Student: The target is the DUF7480 domain-containing protein from Enterobacillus tribolii.

Target sequence: MKRTLLISALSFSITGCGLMYDNRQPPRLNASITTINNNVCVLVQPESDEIVASVYIEEAGSDKNRFSKNNLNAPIKSDQCVSDFGYKFEPGIIYHFTTTLESPSKKKQGAEPYARFYVVSFILQNNNGKLEATTPY

Starting binder: EYIETYEFPFTYKGEEYRADVYVDKRGILDIYIYKLEDGKYKFLQFFHTSAIKNNEEEYYKKKVYNHMELIQ

Predicted complex (target, then binder):
């Protein structure tokens, strides 16, 4: 394993041919988190023809209850909660939620990047029967 | 805003990959996984996660291997 503190360790000085990466790193963005009718609601801002291609949910600090749904082609709007497929969120637990958006047209054209990632980490608190999602920081 | 990065190649079920791990100030990790195809690393997977214990190399590798098992 190589540790880099924002110092480049990449070198092709011997051969000088071929980049090891074929594409630019897809961007990572912050999703919004709220609750609607005591349900977790993650919100993202799709661009162009983007769809939800995957959802990943985990509990912080635990390998239990990891959830991944891949190879999706789900429509999404900026005012629509990202589907969590019925994942059961519990008060007092910190969650990491990843939404991958892909543009089918960019992917078909071979454009890179064709994906963007929306992330959010949150904890649920039960305030007298009302669930509220806040940052765990 | 990331404060540290880690990069390592790895092998999974006979195929070659690379993980790029980005650590933010909260200790939360953004992990990019690439598969080596035709001499180039092609994007495979991204996930947002945290270290369980310490910011040790072993835990980042474990996170990546566990994720490969989940998505395969």
């Amino acid at each position: 394993m190589k540790r880099t503190l924002l110092i480049s360790a990449l070198s092709f000085s011997i051969t000088g041919c071929g980049l090891m990466y074929d594409n630019r790193q897809p961007p990572r963005l912050n999703a919004s988190i709220t609750t609607i009718n005591n349900n977790v609601c993650v919100l993202v801002q799709p661009e162009s023809d983007e769809i939800v291609a995957s959802v990943y949910i985990e509990e912080a600090g635990s390998d239990k209850n990891r959830f991944s749904k891949n190879n999706l082609n789900a429509p999404i709007k900026s005012d629509q909660c990202v589907s969590d497929f019925g994942y059961k969120f519990e008060p007092g637990i910190i969650y990491h939620f990843t939404t991958t958006l892909e543009s089918p047209s960019k992917k078909k054209q071979g454009a890179e990047p064709y994906a963007r990632f929306y992330v959010v980490s949150f904890i649920l608190q039960n305030n007298n029967g009302k669930l509220e999602a806040t940052t765990p920081y | 805003e990331y404060i540290e990065t880690y990069e390592f190649p790895f092998t999974y079920k006979g195929e070659e990959y690379r993980a790029d791990v980005y650590v933010d100030k909260r200790g939360i990790l953004d992990i990019y996984i690439y598969k080596l195809e035709d001499g180039k690393y092609k994007f495979l997977q991204f996930f947002h996660t945290s270290a369980i214990k310490n910011n040790e190399e072993e835990y980042y590798k474990k996170k990546v291997y566990n994720h490969m098992e989940l998505i395969q």

Tutor: All the structures and changes in binding discussed here are computed predictions, not measurements.

Student: What does Thr5→Val/Ile52→Lys do to the binder?

Tutor: The modelled interface is about as good as before, so the starting design stays. Thr5 hydrogen-bonds to the backbone of target Thr4, whereas valine only brushes target Arg3 and Ile7. Lys52 loses isoleucine's faint touch on target Gly61 and Asp63. Those contacts appear dispensable.

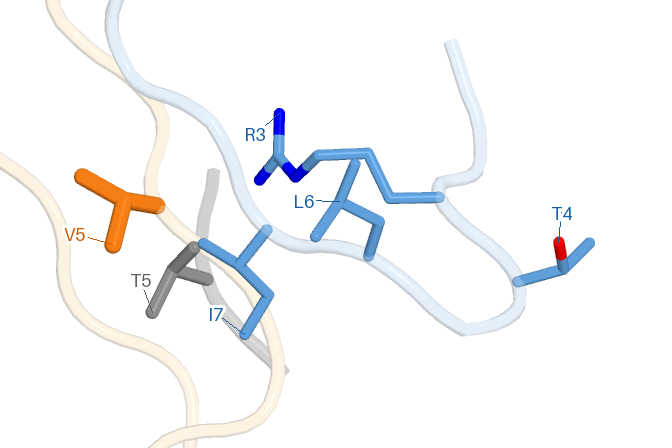
Thr5→Val beside target Arg3, Thr4 and Ile7, with the old side chain gray, the new one orange and the target blue. In every panel, a dashed line is a polar contact in that particular model; the text follows the consensus of the predictions, so the two can differ.

Student: And Arg26→His/His48→Tyr?

Tutor: This candidate is predicted to strengthen binding and becomes the running best. His26 rests on target Tyr137, as arginine did. On the binder's fourth strand, Tyr48 retains histidine's packing on target His96 and Val119 and its hydrogen bond to Ser121, giving up a backbone bond to Thr98 but reaching Val120. The longer ring may cover this patch better, though either edit could be responsible.

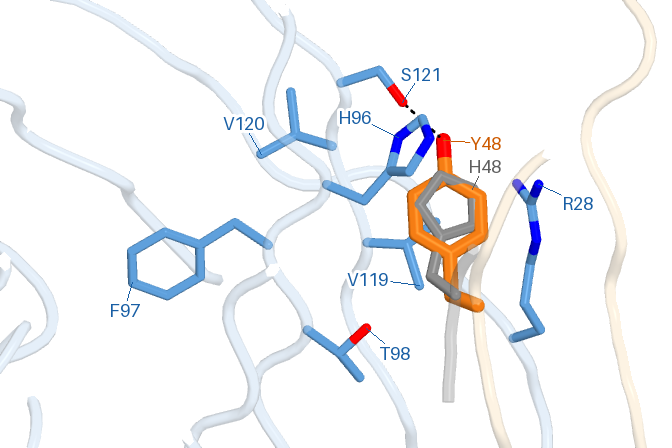
His48→Tyr among target His96, Val119, Val120 and Ser121.

Student: How does Gly39→Ile/Lys42→Asn compare with that?

Tutor: The modelled interface deteriorates sharply, and no reliable pose emerges. Gly39 has no stable target contact and Lys42 only grazes target Asp22, Asn23 and Glu112, so contacts explain little. Perhaps the binder's loop needs glycine's flexibility.

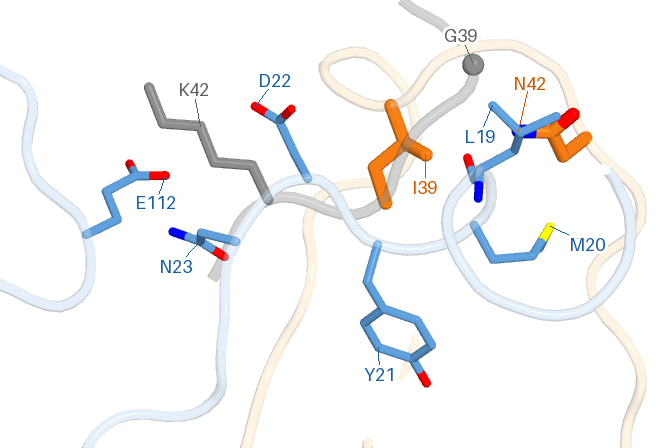
Gly39→Ile/Lys42→Asn laid onto the earlier pose, near target Asp22, Asn23 and Glu112.

Student: What about Ile52→Ala/His67→Tyr?

Tutor: Predicted binding hardly changes, and neither edit is kept. On the binder's helix, Tyr67 preserves histidine's packing on target Tyr56 and adds a hydrogen bond to Glu58. Losses may offset that: Ala52 no longer reaches target Gly61, and binder Leu70 leaves target Ser68.

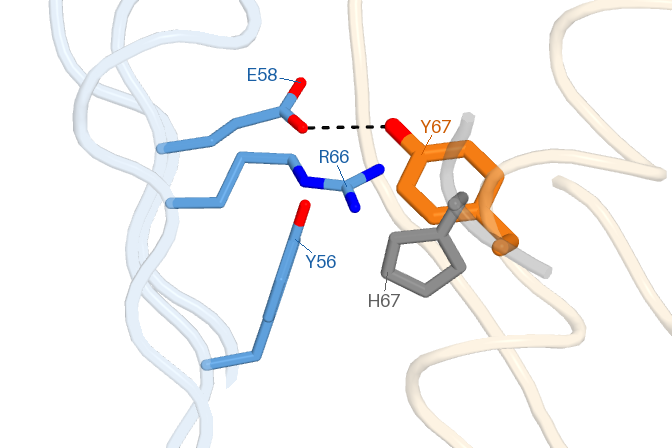
His67→Tyr beside target Tyr56 and Glu58.

Student: What happens with Ile28→Met/Lys42→Ser?

Tutor: The pair is predicted to weaken binding. Position 28 trades target Tyr137 for His96, and Ser42 makes no lasting contact. The pose shifts, pulling binder Tyr48 from target His96 and Val120 and breaking binder Tyr41's backbone bond to target Met20, which plausibly accounts for the decline.

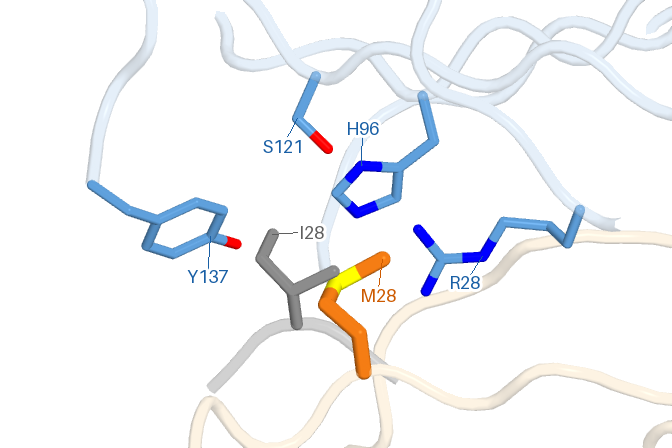
Ile28→Met near target His96 and Tyr137.

Student: And Asp30→Gln/Tyr48→Leu?

Tutor: Here the modelled interface deteriorates greatly. Asp30's salt bridge to target Arg28 gives way to a hydrogen bond and packing from neutral glutamine. Leu48, with no ring or hydroxyl, holds target His96 but loses Val119, Val120 and Ser121. Either loss could be costly.

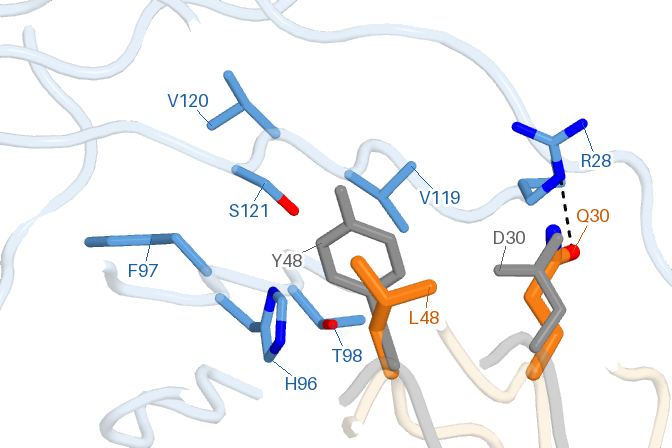
Asp30→Gln/Tyr48→Leu with target Arg28, His96, Val119 and Ser121.

Student: How does Tyr34→Leu/Lys42→Leu fare?

Tutor: Binding is predicted to weaken. Tyr34 lies against target Tyr21, but neither leucine settles on the target. Binder Tyr41 also loses target Tyr21 and its backbone bond to Met20, suggesting a looser grip on that loop.

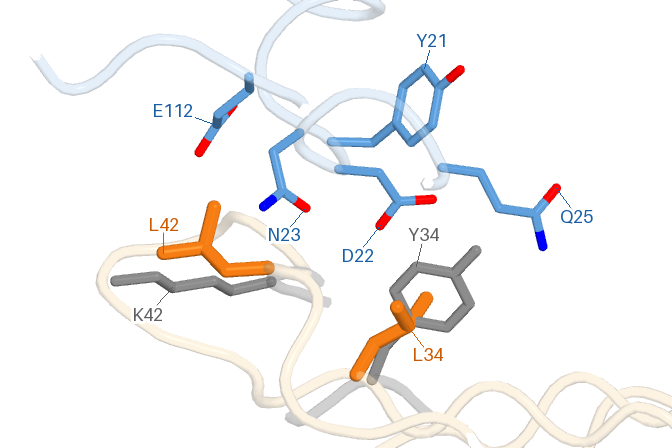
Tyr34→Leu/Lys42→Leu near target Tyr21, Asp22 and Asn23.

Student: What comes of Tyr32→Asn/Tyr34→Trp?

Tutor: A large deterioration of the modelled interface. The short Asn32 only skims target Gln25, where tyrosine packed, and Trp34 meets target Arg24 instead of Tyr21. Binder Phe46 also slips off target Arg28, so the disturbance seems to spread between strands.

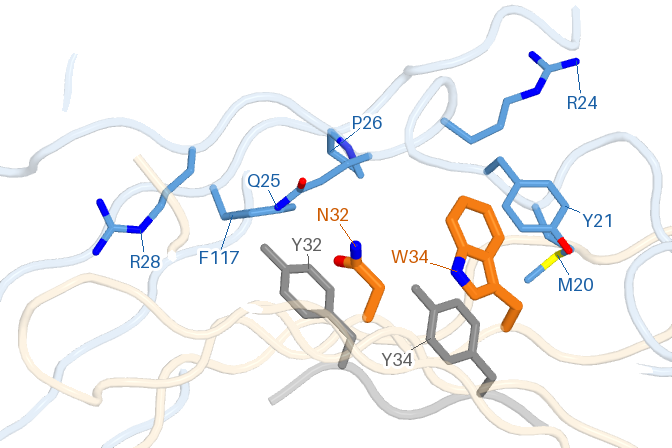
Tyr32→Asn/Tyr34→Trp near target Tyr21, Arg24 and Gln25.

Student: And Tyr34→Gln/Tyr41→Gln?

Tutor: The modelled interface holds roughly level, so the running best stands. Both positions release target Tyr21, and Gln41 packs on target Leu19 without the old backbone bonds to Met20 and Asp22. New packing, including binder Tyr32 on target Phe117, may compensate. Losing Tyr34 alone therefore seems an incomplete explanation for the previous two candidates.

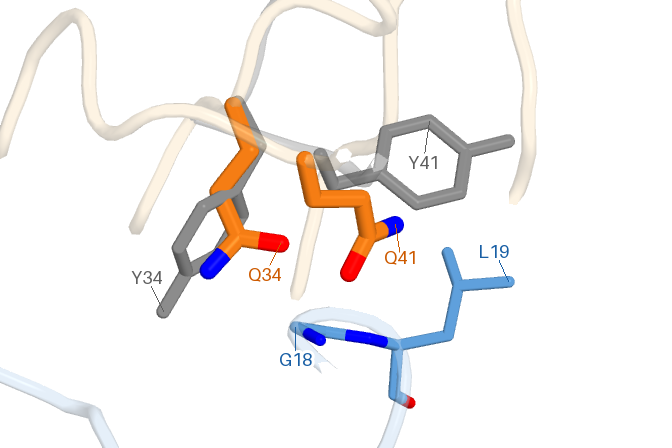
Tyr34→Gln/Tyr41→Gln near target Gly18 and Leu19, with the old binder laid onto the new pose.

Student: What about Ile28→Tyr/Tyr48→Gln?

Tutor: They are predicted to weaken binding, and the pose moves. Tyr28 extends beyond target Tyr137 to His96, Ser121 and Pro136. Gln48 keeps target Val119 and the Ser121 hydrogen bond but loses His96 and Val120, so that bond seems insufficient without the ring.

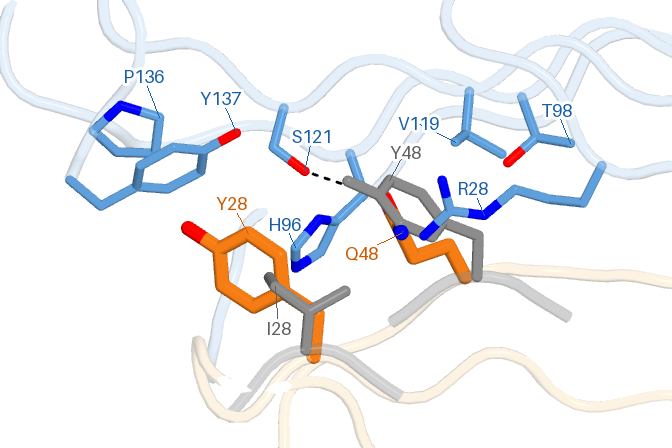
Ile28→Tyr/Tyr48→Gln with target His96, Val119, Ser121 and Tyr137.

Student: And His26→Val/Phe46→Trp?

Tutor: Predicted binding weakens substantially. Val26 loses target Tyr137. Trp46 touches the same target residues as phenylalanine, Arg28, Thr98, Phe117 and Val119, yet the binder shifts and its Phe43 leaves target Pro26. The bigger ring may fit poorly, though it is never tried alone.

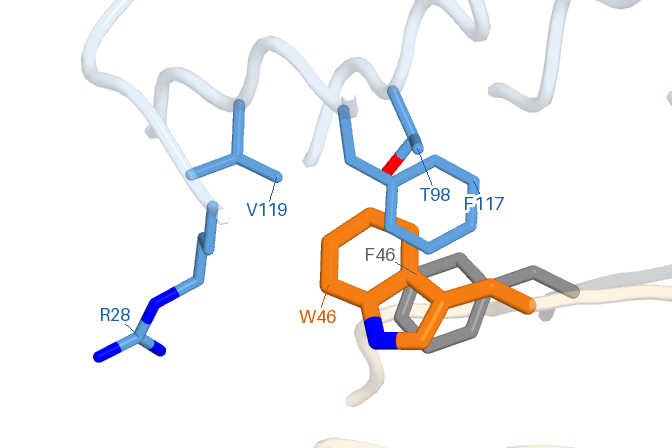
Phe46→Trp against target Arg28, Thr98, Phe117 and Val119.

Student: What does Asp30→Asn/Tyr48→Phe do?

Tutor: The modelled interface deteriorates. Asn30 hydrogen-bonds to target Arg28 but has no charge for a salt bridge. Phe48 keeps target His96 and Val119, yet loses Val120 and, lacking a hydroxyl, the Ser121 bond. The charge, the hydroxyl or both probably matter.

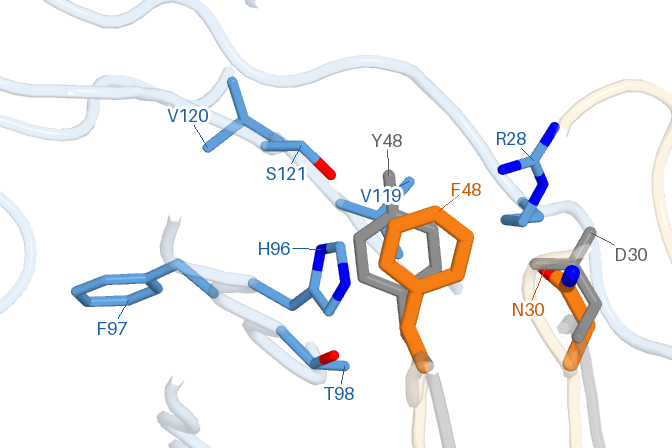
Asp30→Asn/Tyr48→Phe with target Arg28, His96, Val119 and Ser121.

Student: How about Asp20→Glu/Ile52→Glu?

Tutor: Predicted binding is essentially unchanged, and the edits are dropped. The longer Glu20 loses aspartate's hydrogen bond to target Tyr21 and only brushes Gln25, while Glu52 rests on target Gly61 like isoleucine. Both positions look tolerant.

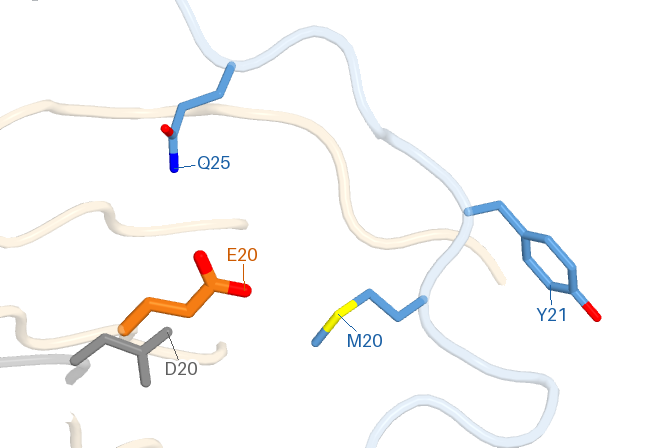
Asp20→Glu near target Tyr21 and Gln25.

Student: And Phe43→Trp/Tyr48→Trp?

Tutor: This is predicted to weaken binding severely. Trp43 keeps target Pro26 and Phe117 and adds Tyr114 and Ala115, but loses a backbone bond to Asn23. Trp48 retains the target's valines but leaves His96 and merely packs on Ser121. Extra bulk apparently fails to replace those hydrogen bonds.

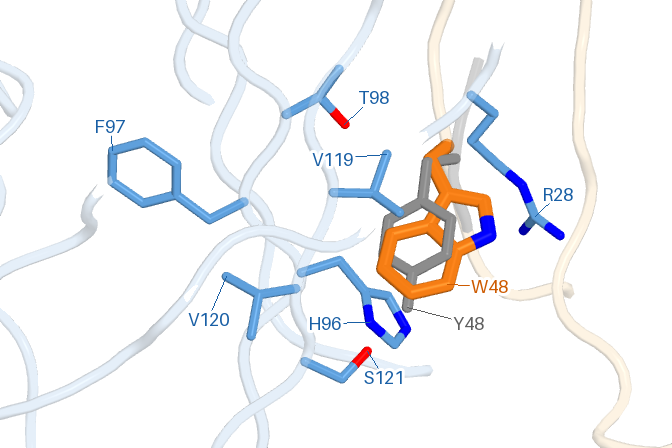
Tyr48→Trp among target His96, Val119, Val120 and Ser121.

Student: What happens with Ile52→Arg/His67→Phe?

Tutor: The modelled interface improves, making this the running best. Phe67 packs on target Tyr56 as histidine did, while Arg52 leaves target Gly61 and finds no stable partner. The pose shifts, and binder Phe47 comes off target Tyr56. A less polar ring may suit that tyrosine, but the contacts don't explain the gain or show which edit supplies it.

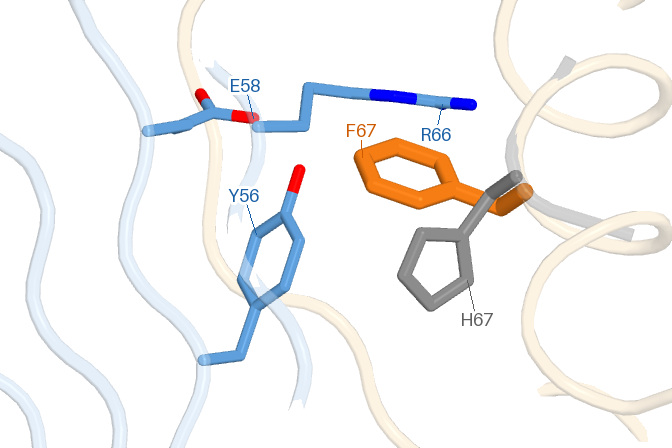
His67→Phe beside target Tyr56 and Glu58.

Student: And Tyr22→Lys/Tyr48→Val?

Tutor: Predicted binding weakens dramatically. Lys22 hydrogen-bonds to target Gln25, which tyrosine scarcely reached, but the small Val48 loses target Val120 and Ser121, keeping only His96 and Val119. The pose shifts and binder Phe46 leaves target Arg28, consistent with a loss of support from Tyr48.

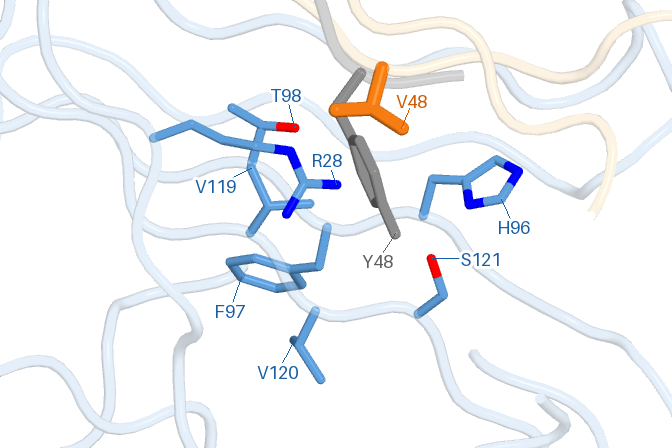
Tyr48→Val among target His96, Val119, Val120 and Ser121.

Student: Which design is best overall?

Tutor: The one carrying Arg26→His/His48→Tyr/Ile52→Arg/His67→Phe. Its modelled interface is confidently predicted and much improved over the start.

Final binder: EYIETYEFPFTYKGEEYRADVYVDKHGILDIYIYKLEDGKYKFLQFFYTSARKNNEEEYYKKKVYNFMELIQ

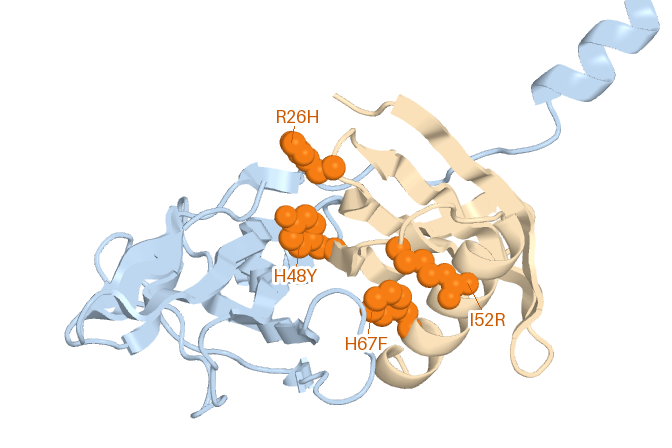
The whole final complex, with the target pale blue, the binder pale orange and side chains that differ from the start as orange spheres.

Student: So what does this target want from a binder?

Tutor: The predictions favor aromatic side chains of the right size along the binder's fourth strand: Phe43 on target Pro26 and Phe117, Phe46 on target Arg28, Thr98, Phe117 and Val119, and Tyr48 covering target His96 and the valines while hydrogen-bonding to Ser121. Around these, they favor a negative Asp30 facing target Arg28, Tyr32 on target Gln25, His26 and Ile28 on target Tyr137, and Phe67 with Leu70 on target Tyr56. Binder positions 5, 20 and 52 look permissive.

They argue against replacing the binder's Tyr48, neutralizing Asp30, enlarging Phe43 or Phe46 to tryptophan, or disturbing Gly39 and Lys42. Since every candidate pairs two edits, each preference remains an inference.